# A nanobody against a Herbaspirillum phosphopantetheine-binding protein

An aspartate ends the target chain, placing an acidic side chain just beyond a leucine-rich helix. This corner of a Herbaspirillum phosphopantetheine-binding protein, together with a neighbouring helix, formed the site for a 114-residue nanobody. All structures were modelled, so every effect on binding described here is a prediction rather than a measurement.

Target sequence: MEWINIINEVVPYTMGGARNGVKLTGEEESFYDVGLDSLDVAALSVYLCEVLAVPPSVERNGDLGNIADMIAFLDQHAVRRNLTVPQIRALLD

Starting nanobody: QVQLVESGGGLVQAEGSLRLSCLVSGDTSSANSMGWYRQAPGKQREFVARIFSSGTIFYADSVRGRFTISKDNSKKTLYLQMGSLQPEDTAVYYCRLSTLEPYWGQGTQVTVSS

Here is the predicted structure of the unmutated complex.
Amino acid sequence: MEWINIINEVVPYTMGGARNGVKLTGEEESFYDVGLDSLDVAALSVYLCEVLAVPPSVERNGDLGNIADMIAFLDQHAVRRNLTVPQIRALLD
Amino acid sequence: QVQLVESGGGLVQAEGSLRLSCLVSGDTSSANSMGWYRQAPGKQREFVARIFSSGTIFYADSVRGRFTISKDNSKKTLYLQMGSLQPEDTAVYYCRLSTLEPYWGQGTQVTVSS
Repeated sequence: MEWINIINEVVPYTMGGARNGVKLTGEEESFYDVGLDSLDVAALSVYLCEVLAVPPSVERNGDLGNIADMIAFLDQHAVRRNLTVPQIRALLD
Repeated sequence: QVQLVESGGGLVQAEGSLRLSCLVSGDTSSANSMGWYRQAPGKQREFVARIFSSGTIFYADSVRGRFTISKDNSKKTLYLQMGSLQPEDTAVYYCRLSTLEPYWGQGTQVTVSS
């Protein structure tokens, strides 16, 4: 599953449904372009790290509001890969 | 095999408090998070609170500031301290262990009377 698809599955869980209409196409530069704020991005990064089993020793330097930077971070550090939509939901529901 | 057993539910007056417990047996090392959910009669089950293995905590907006989730790893127990209870909090409360194959408890009834 592409990183954008994984991110789109996780976003609704971070905001309790308040931003249910948020969906990335992959053409956006920043999470802020689609209406997320810095607290939303921080929560998103926590949820993604938990779902993808990013080791707790990995430091998140800088602002991950840039979508390409978030994807590069996940691609470098994700341990749990090849998740399906049902598996993401099982981990977060 | 993992088993989850909730306890601590009951009848309480509005503005009262209850503490729910969820005793976990079996191997939880694969768990992503643990949480509490609730289901009122005729409604869909809804998220209440979760605590990730990292210790990070999230609450539903409807309970933020009134409920506190915690865990005691030595007792293998998840807690939900519920304060300022209102009739709208009446529901069956479920403990959930979030893994790739999630586990649910049987639930404990909380009834808040006015």

Residues are numbered sequentially along each chain, without an antibody numbering scheme. The nanobody's CDR2 lay along the target helix bearing Ala43, Val46, Tyr47 and Glu50, while CDR3 covered target Gln87 to Asp93. CDR1 sat between them, and framework Tyr37 met the terminal aspartate. Each trial modified the parent sequence, meaning the best design up to that point.

## Loop contacts across both helices

The first trial combined N32H, S53N and P102M. Binder Asn32 had packed against target Glu50 and Leu91 and hydrogen-bonded to the Leu91 backbone, Ser53 had bonded to Glu50, and Pro102 had rested on Ala90. The variant ranked far lower. It had no reliable pose, and no single substitution could be blamed.

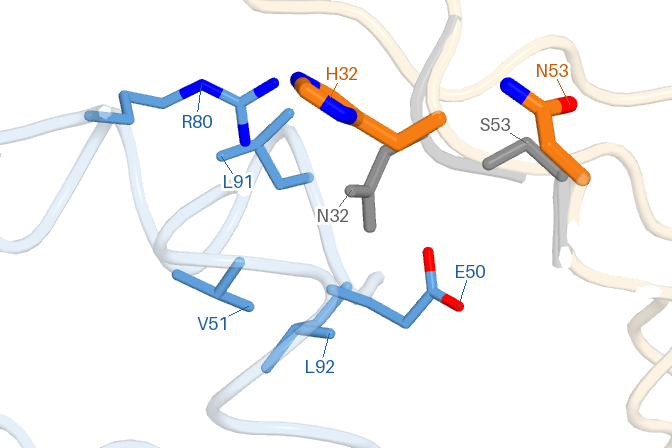
N32H and S53N overlaid on the earlier pose near target Glu50 and Leu91, with old side chains gray, new ones orange and target residues blue. The close-ups each come from a single predicted structure, whose polar contacts are dashed; the description keeps to bonds found in a majority of the models.

Next came N32L, S54L and R96Q. Besides Asn32, these replaced Ser54, a hydrogen-bond partner of target Glu50, and Arg96, which lay against Asp93 and bonded to the backbones of Ala90 and Asp93. Predicted affinity decreased sharply, and the placement became uncertain. Losing several polar contacts together may have outweighed any added hydrophobic packing.

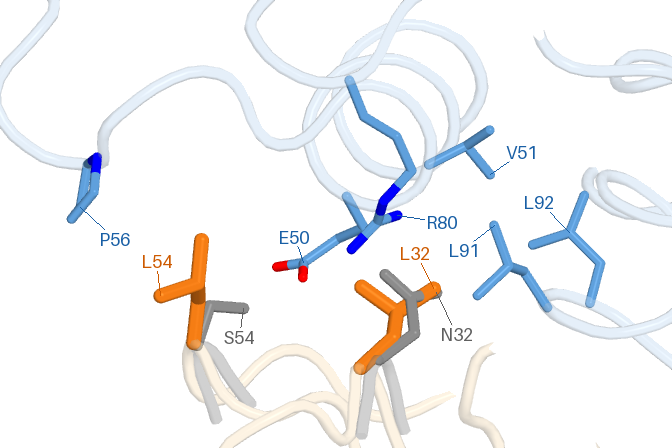
N32L and S54L superposed on the earlier pose, near target Glu50, Val51 and Leu91.

P102R alone replaced the CDR3 proline resting on target Ala90. It came out behind in the prediction, without a dependable pose. A long, charged side chain may suit that small nonpolar surface poorly, or the loop may need proline's rigidity.

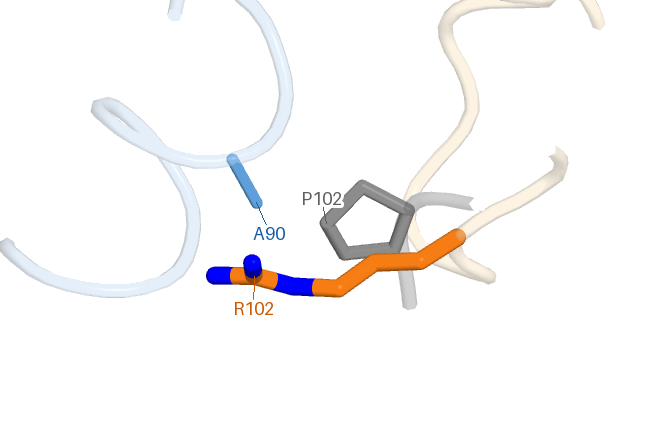
P102R beside target Ala90.

M34L changed a CDR1 methionine that had no consistent target contact. Predicted binding was essentially unchanged, and the parent sequence stayed. Leucine also stood clear of the target, although binder Ser53 lost its hydrogen bond to Glu50.

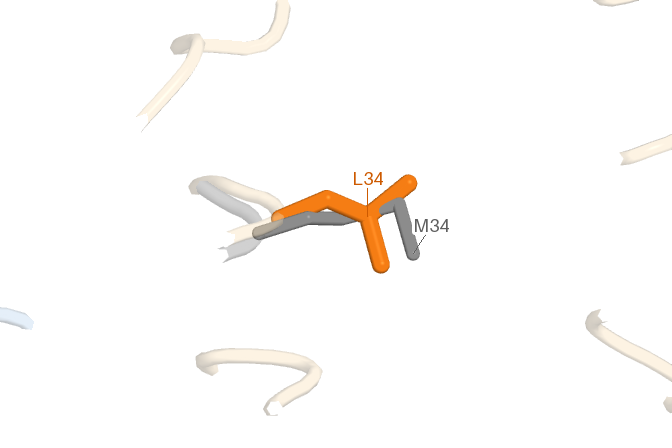
M34L, with no target residue near enough to be drawn.

F52Y, F58W and R96F were tested together. Binder Phe52 had lain against target Tyr47 and Glu50, Phe58 against Ala43, Val46 and Tyr47, and Arg96 against Asp93. The design ranked far lower and could not be placed with confidence. Either the enlarged rings or the loss of arginine's charge and hydrogen bonds could have been responsible.

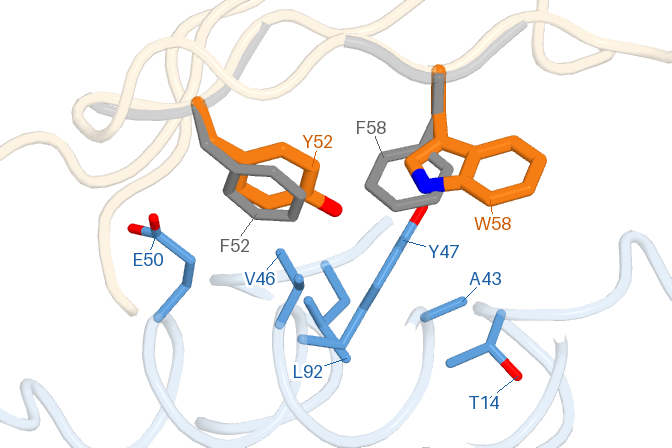
F58W and F52Y overlaid on the earlier pose, near target Ala43, Val46, Tyr47 and Glu50.

S54R, F58R and L100W replaced the serine bonded to target Glu50, the ring covering Ala43, Val46 and Tyr47, and the leucine against Gln87 and Leu91. Predicted binding was greatly reduced, with no convincing pose. A charge on the hydrophobic patch was one plausible cause, though it was not isolated.

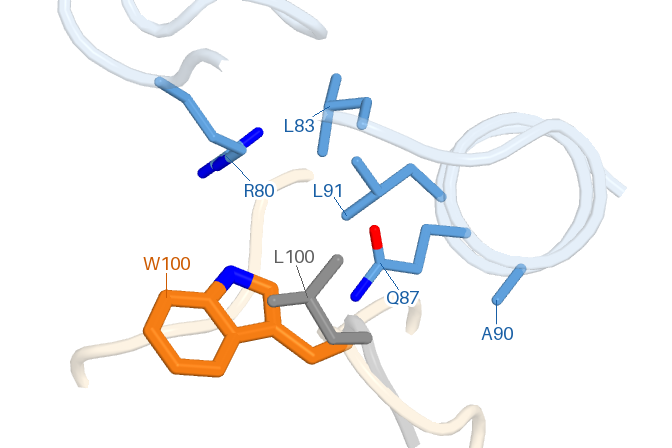
L100W superposed on the earlier pose, near target Gln87, Ala90 and Leu91.

The following trial joined S33N, R50P and F52L. Binder Ser33 had only grazed target Leu91, Arg50 had packed against Tyr47 and bonded to the Leu92 backbone, and Phe52 had covered Tyr47 and Glu50. This variant fell far behind in the prediction and lacked a trustworthy pose. Proline cannot donate arginine's hydrogen bond and may have distorted the strand, but the three effects were inseparable.

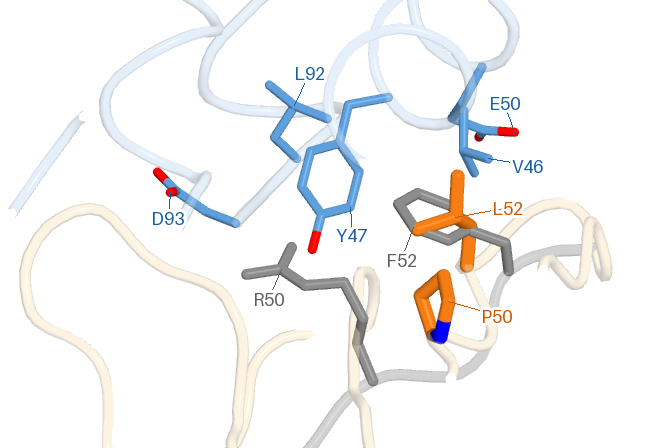
F52L and R50P near target Tyr47, Glu50 and Leu92.

## Around target Glu50 and Leu91

N32I replaced only the asparagine that touched target Glu50 and bonded to the Leu91 backbone. Predicted affinity increased greatly, and the variant became the parent sequence. Isoleucine packed against Glu50 and Leu91 and also reached Val51, while the hydrogen bonds from positions 32 and 53 disappeared. Nonpolar packing between the helices was apparently worth more than those bonds. The earlier leucine here had come with two other changes, so its own effect remained unknown.

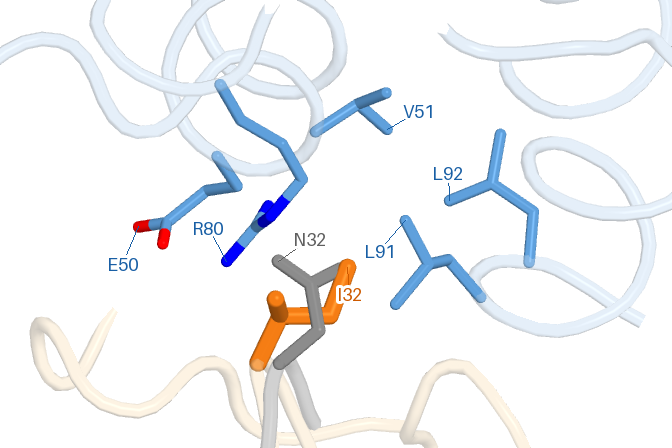
N32I among target Glu50, Val51, Leu91 and Leu92.

S53R lengthened a serine that now only brushed target Glu50. The variant ranked about level and was not kept. Despite its complementary charge, arginine made no lasting target contact.

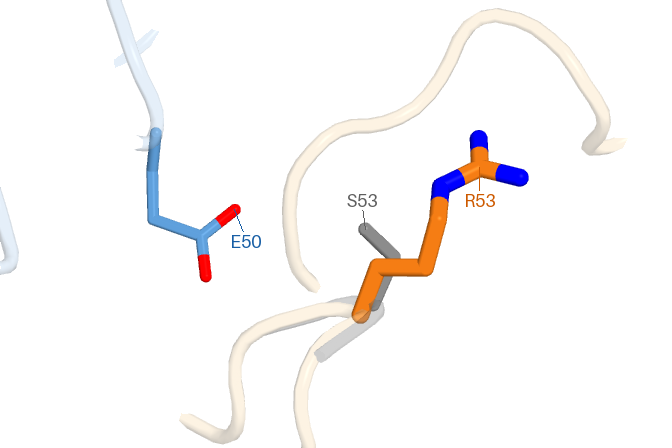
S53R near target Glu50.

M34L was then tried on the Ile32 background, where the methionine still had no steady target partner. Predicted binding was again about the same, and the parent sequence was retained. Leucine likewise stayed out of the interface.

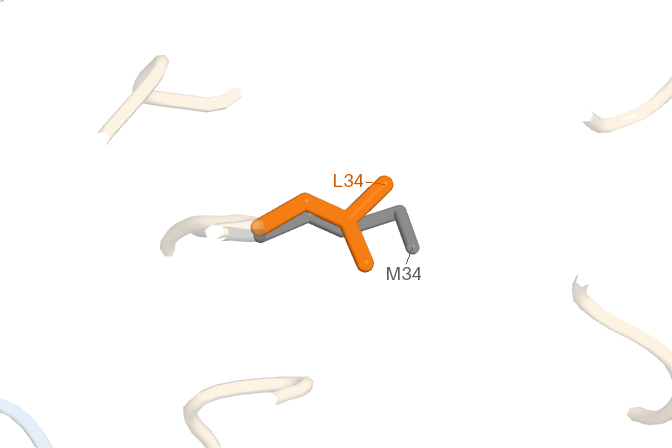
M34L, with no target residue within drawing range.

## CDR3 at the target's C-terminus

R96W replaced the arginine that bonded to the target's Ala90 backbone and lay against Asp93. The design ranked far lower. Tryptophan still touched Asp93 and bonded to its backbone, while binder Arg50 gained packing on Leu92 and Ser98 a bond to the Leu91 backbone. These gains did not compensate, perhaps because the acidic chain end favors a positive neighbour. The earlier glutamine and phenylalanine variants had also lacked that charge.

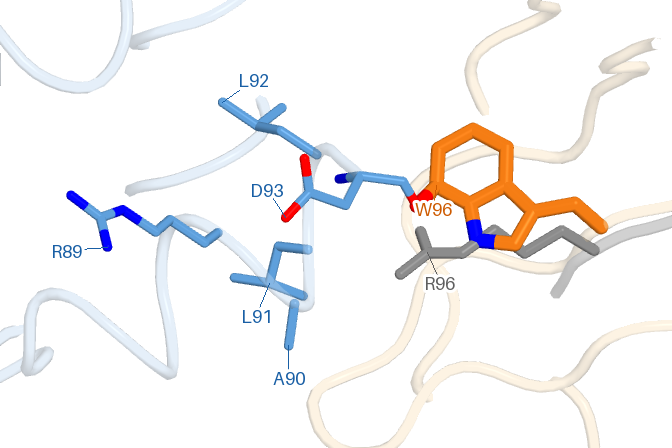
R96W beside target Ala90 and Asp93.

S98T added a methyl group to the serine resting on target Leu91. Predicted affinity decreased steeply. Threonine kept that contact, but binder Pro102 no longer packed on Ala90, suggesting that the branched side chain had nudged the loop out of position.

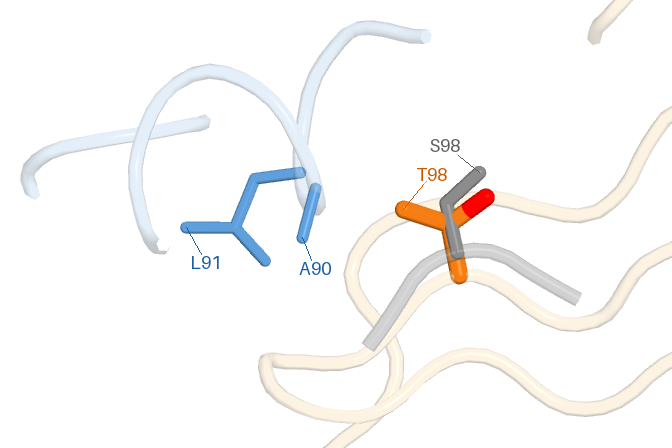
S98T next to target Ala90 and Leu91.

## The groove between the helices and its flanks

I32M, M34L and S53R were combined. Binder Ile32 had packed against target Glu50, Val51 and Leu91, Met34 had no steady contact, and Ser53 had skimmed Glu50. Predicted binding was improved, and all three were carried into the new parent sequence. Methionine kept isoleucine's partners and added Leu92, whereas Leu34 stayed clear and Arg53 only grazed Glu50. The backbone of binder Ser54 gained a hydrogen bond to Glu50, and Ser98 bonded to the Leu91 backbone. M34L and S53R had each been neutral alone, which pointed to methionine's longer reach, although a joint effect remained possible.

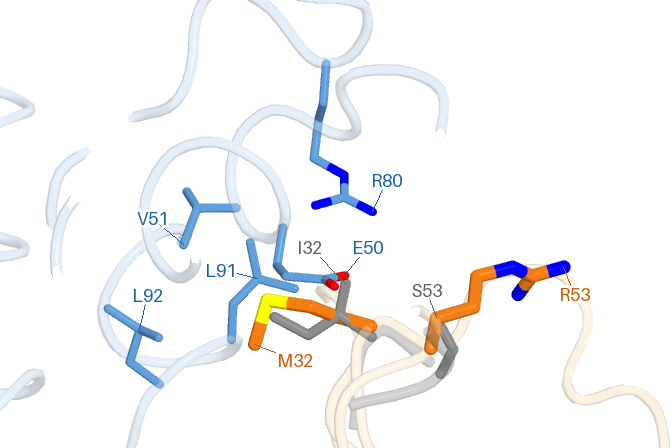
I32M and S53R near target Glu50, Val51, Leu91 and Leu92.

M32N restored the starting asparagine where methionine had touched target Glu50, Val51, Leu91 and Leu92. It came out far behind in the prediction. No reliable pose remained, supporting the inference that this groove prefers a hydrophobic side chain to a short amide.

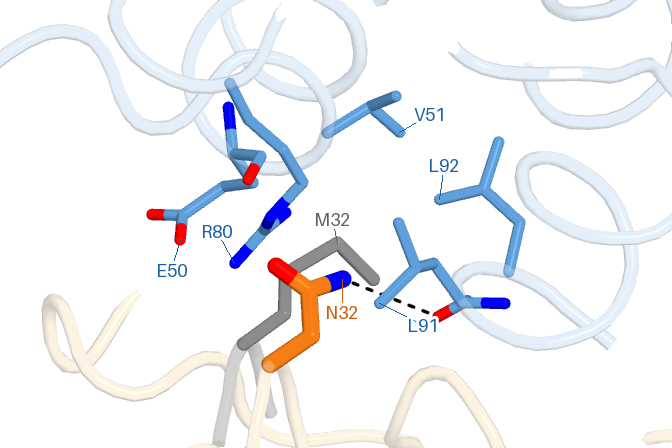
M32N among target Glu50, Val51, Leu91 and Leu92.

T56Q, F58Y and L100Y altered the threonine on target Val46, the phenylalanine on Ala43, Val46 and Tyr47, and the leucine on Gln87 and Leu91. Predicted binding was strongly reduced. All three positions kept their partners, and Tyr100 also reached Arg80 and Leu83, but the backbone bond from binder Ser54 to Glu50 was lost. The contacts did not clearly explain so large a drop.

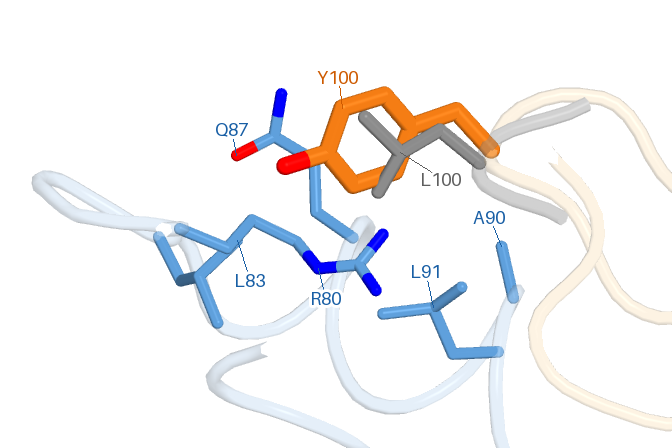
L100Y near target Arg80, Leu83, Gln87 and Leu91.

S30D, F52Y and R53K changed a serine grazing target Arg80, the ring now covering Val46, Tyr47 and Glu50, and an arginine brushing Glu50. The variant ranked far lower, and its pose shifted. Asp30 made no steady contact, Lys53 formed a salt bridge with Glu50, and Tyr52 kept Tyr47 but traded Val46 and Glu50 for packing and a backbone bond at Leu92. Binder Arg50 left Tyr47 for a salt bridge with Asp93, and Ser33 bonded to the Asp93 backbone. Binder Tyr37 lost its bond to that backbone, and Ser54 its backbone bond to Glu50. The new polar contacts apparently could not offset the disturbed fit along the helix.

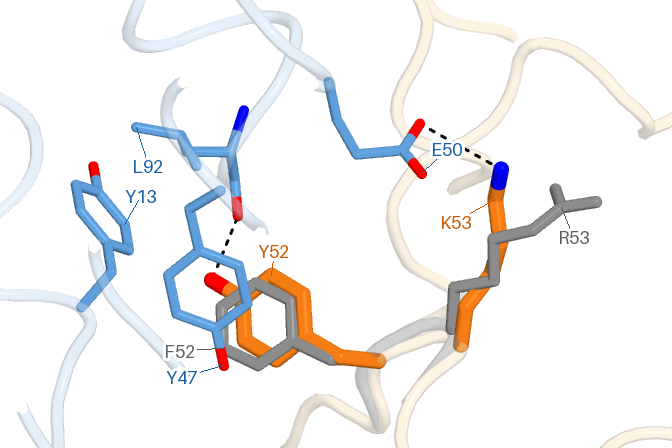
F52Y and R53K near target Tyr47, Glu50 and Leu92, with the old binder overlaid on the new pose.

F52W enlarged the same ring over target Val46, Tyr47 and Glu50. Predicted affinity decreased sharply, leaving no credible pose. The indole may have been too bulky for a space that phenylalanine fitted closely.

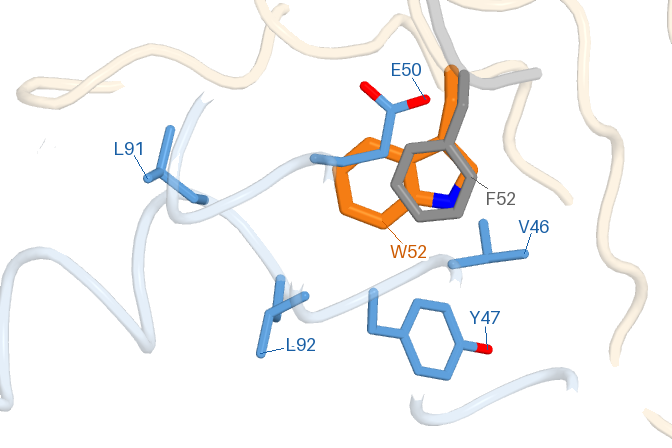
F52W beside target Val46, Tyr47 and Glu50.

## What the predictions favor at this site

The best design carried N32M, M34L and S53R relative to the start. It ranked far higher than the starting nanobody, and its interface was modelled with confidence.

Final nanobody: QVQLVESGGGLVQAEGSLRLSCLVSGDTSSAMSLGWYRQAPGKQREFVARIFRSGTIFYADSVRGRFTISKDNSKKTLYLQMGSLQPEDTAVYYCRLSTLEPYWGQGTQVTVSS

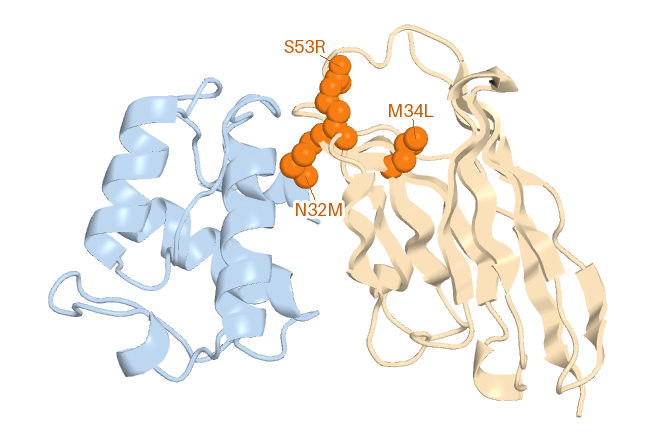
The whole final complex, with the target pale blue, the binder pale orange and side chains that differ from the start as orange spheres.

Most clearly, the predictions favor a hydrophobic side chain, methionine or isoleucine, at binder position 32, against target Val51 and Leu91. They favor retaining Phe52 and Phe58 on the helix bearing Val46 and Tyr47, with Thr56 alongside and Ser54 bonding to Glu50. At the target's C-terminus, the preferred arrangement has binder Tyr37, Arg50 and Arg96 bonding to the backbone, and a compact CDR3 surface of Ser98, Leu100 and Pro102. Support for Tyr37 comes from its contacts alone, and positions 50, 54, 56, 58 and 100 were changed only in combinations. Positions 34 and 53 tolerated the single substitutions tried.

The predictions argue against asparagine at 32, tryptophan at 52 or 96, threonine at 98 and arginine at 102. They also caution against seeking extra salt bridges or wider contacts at the expense of close packing between the helices.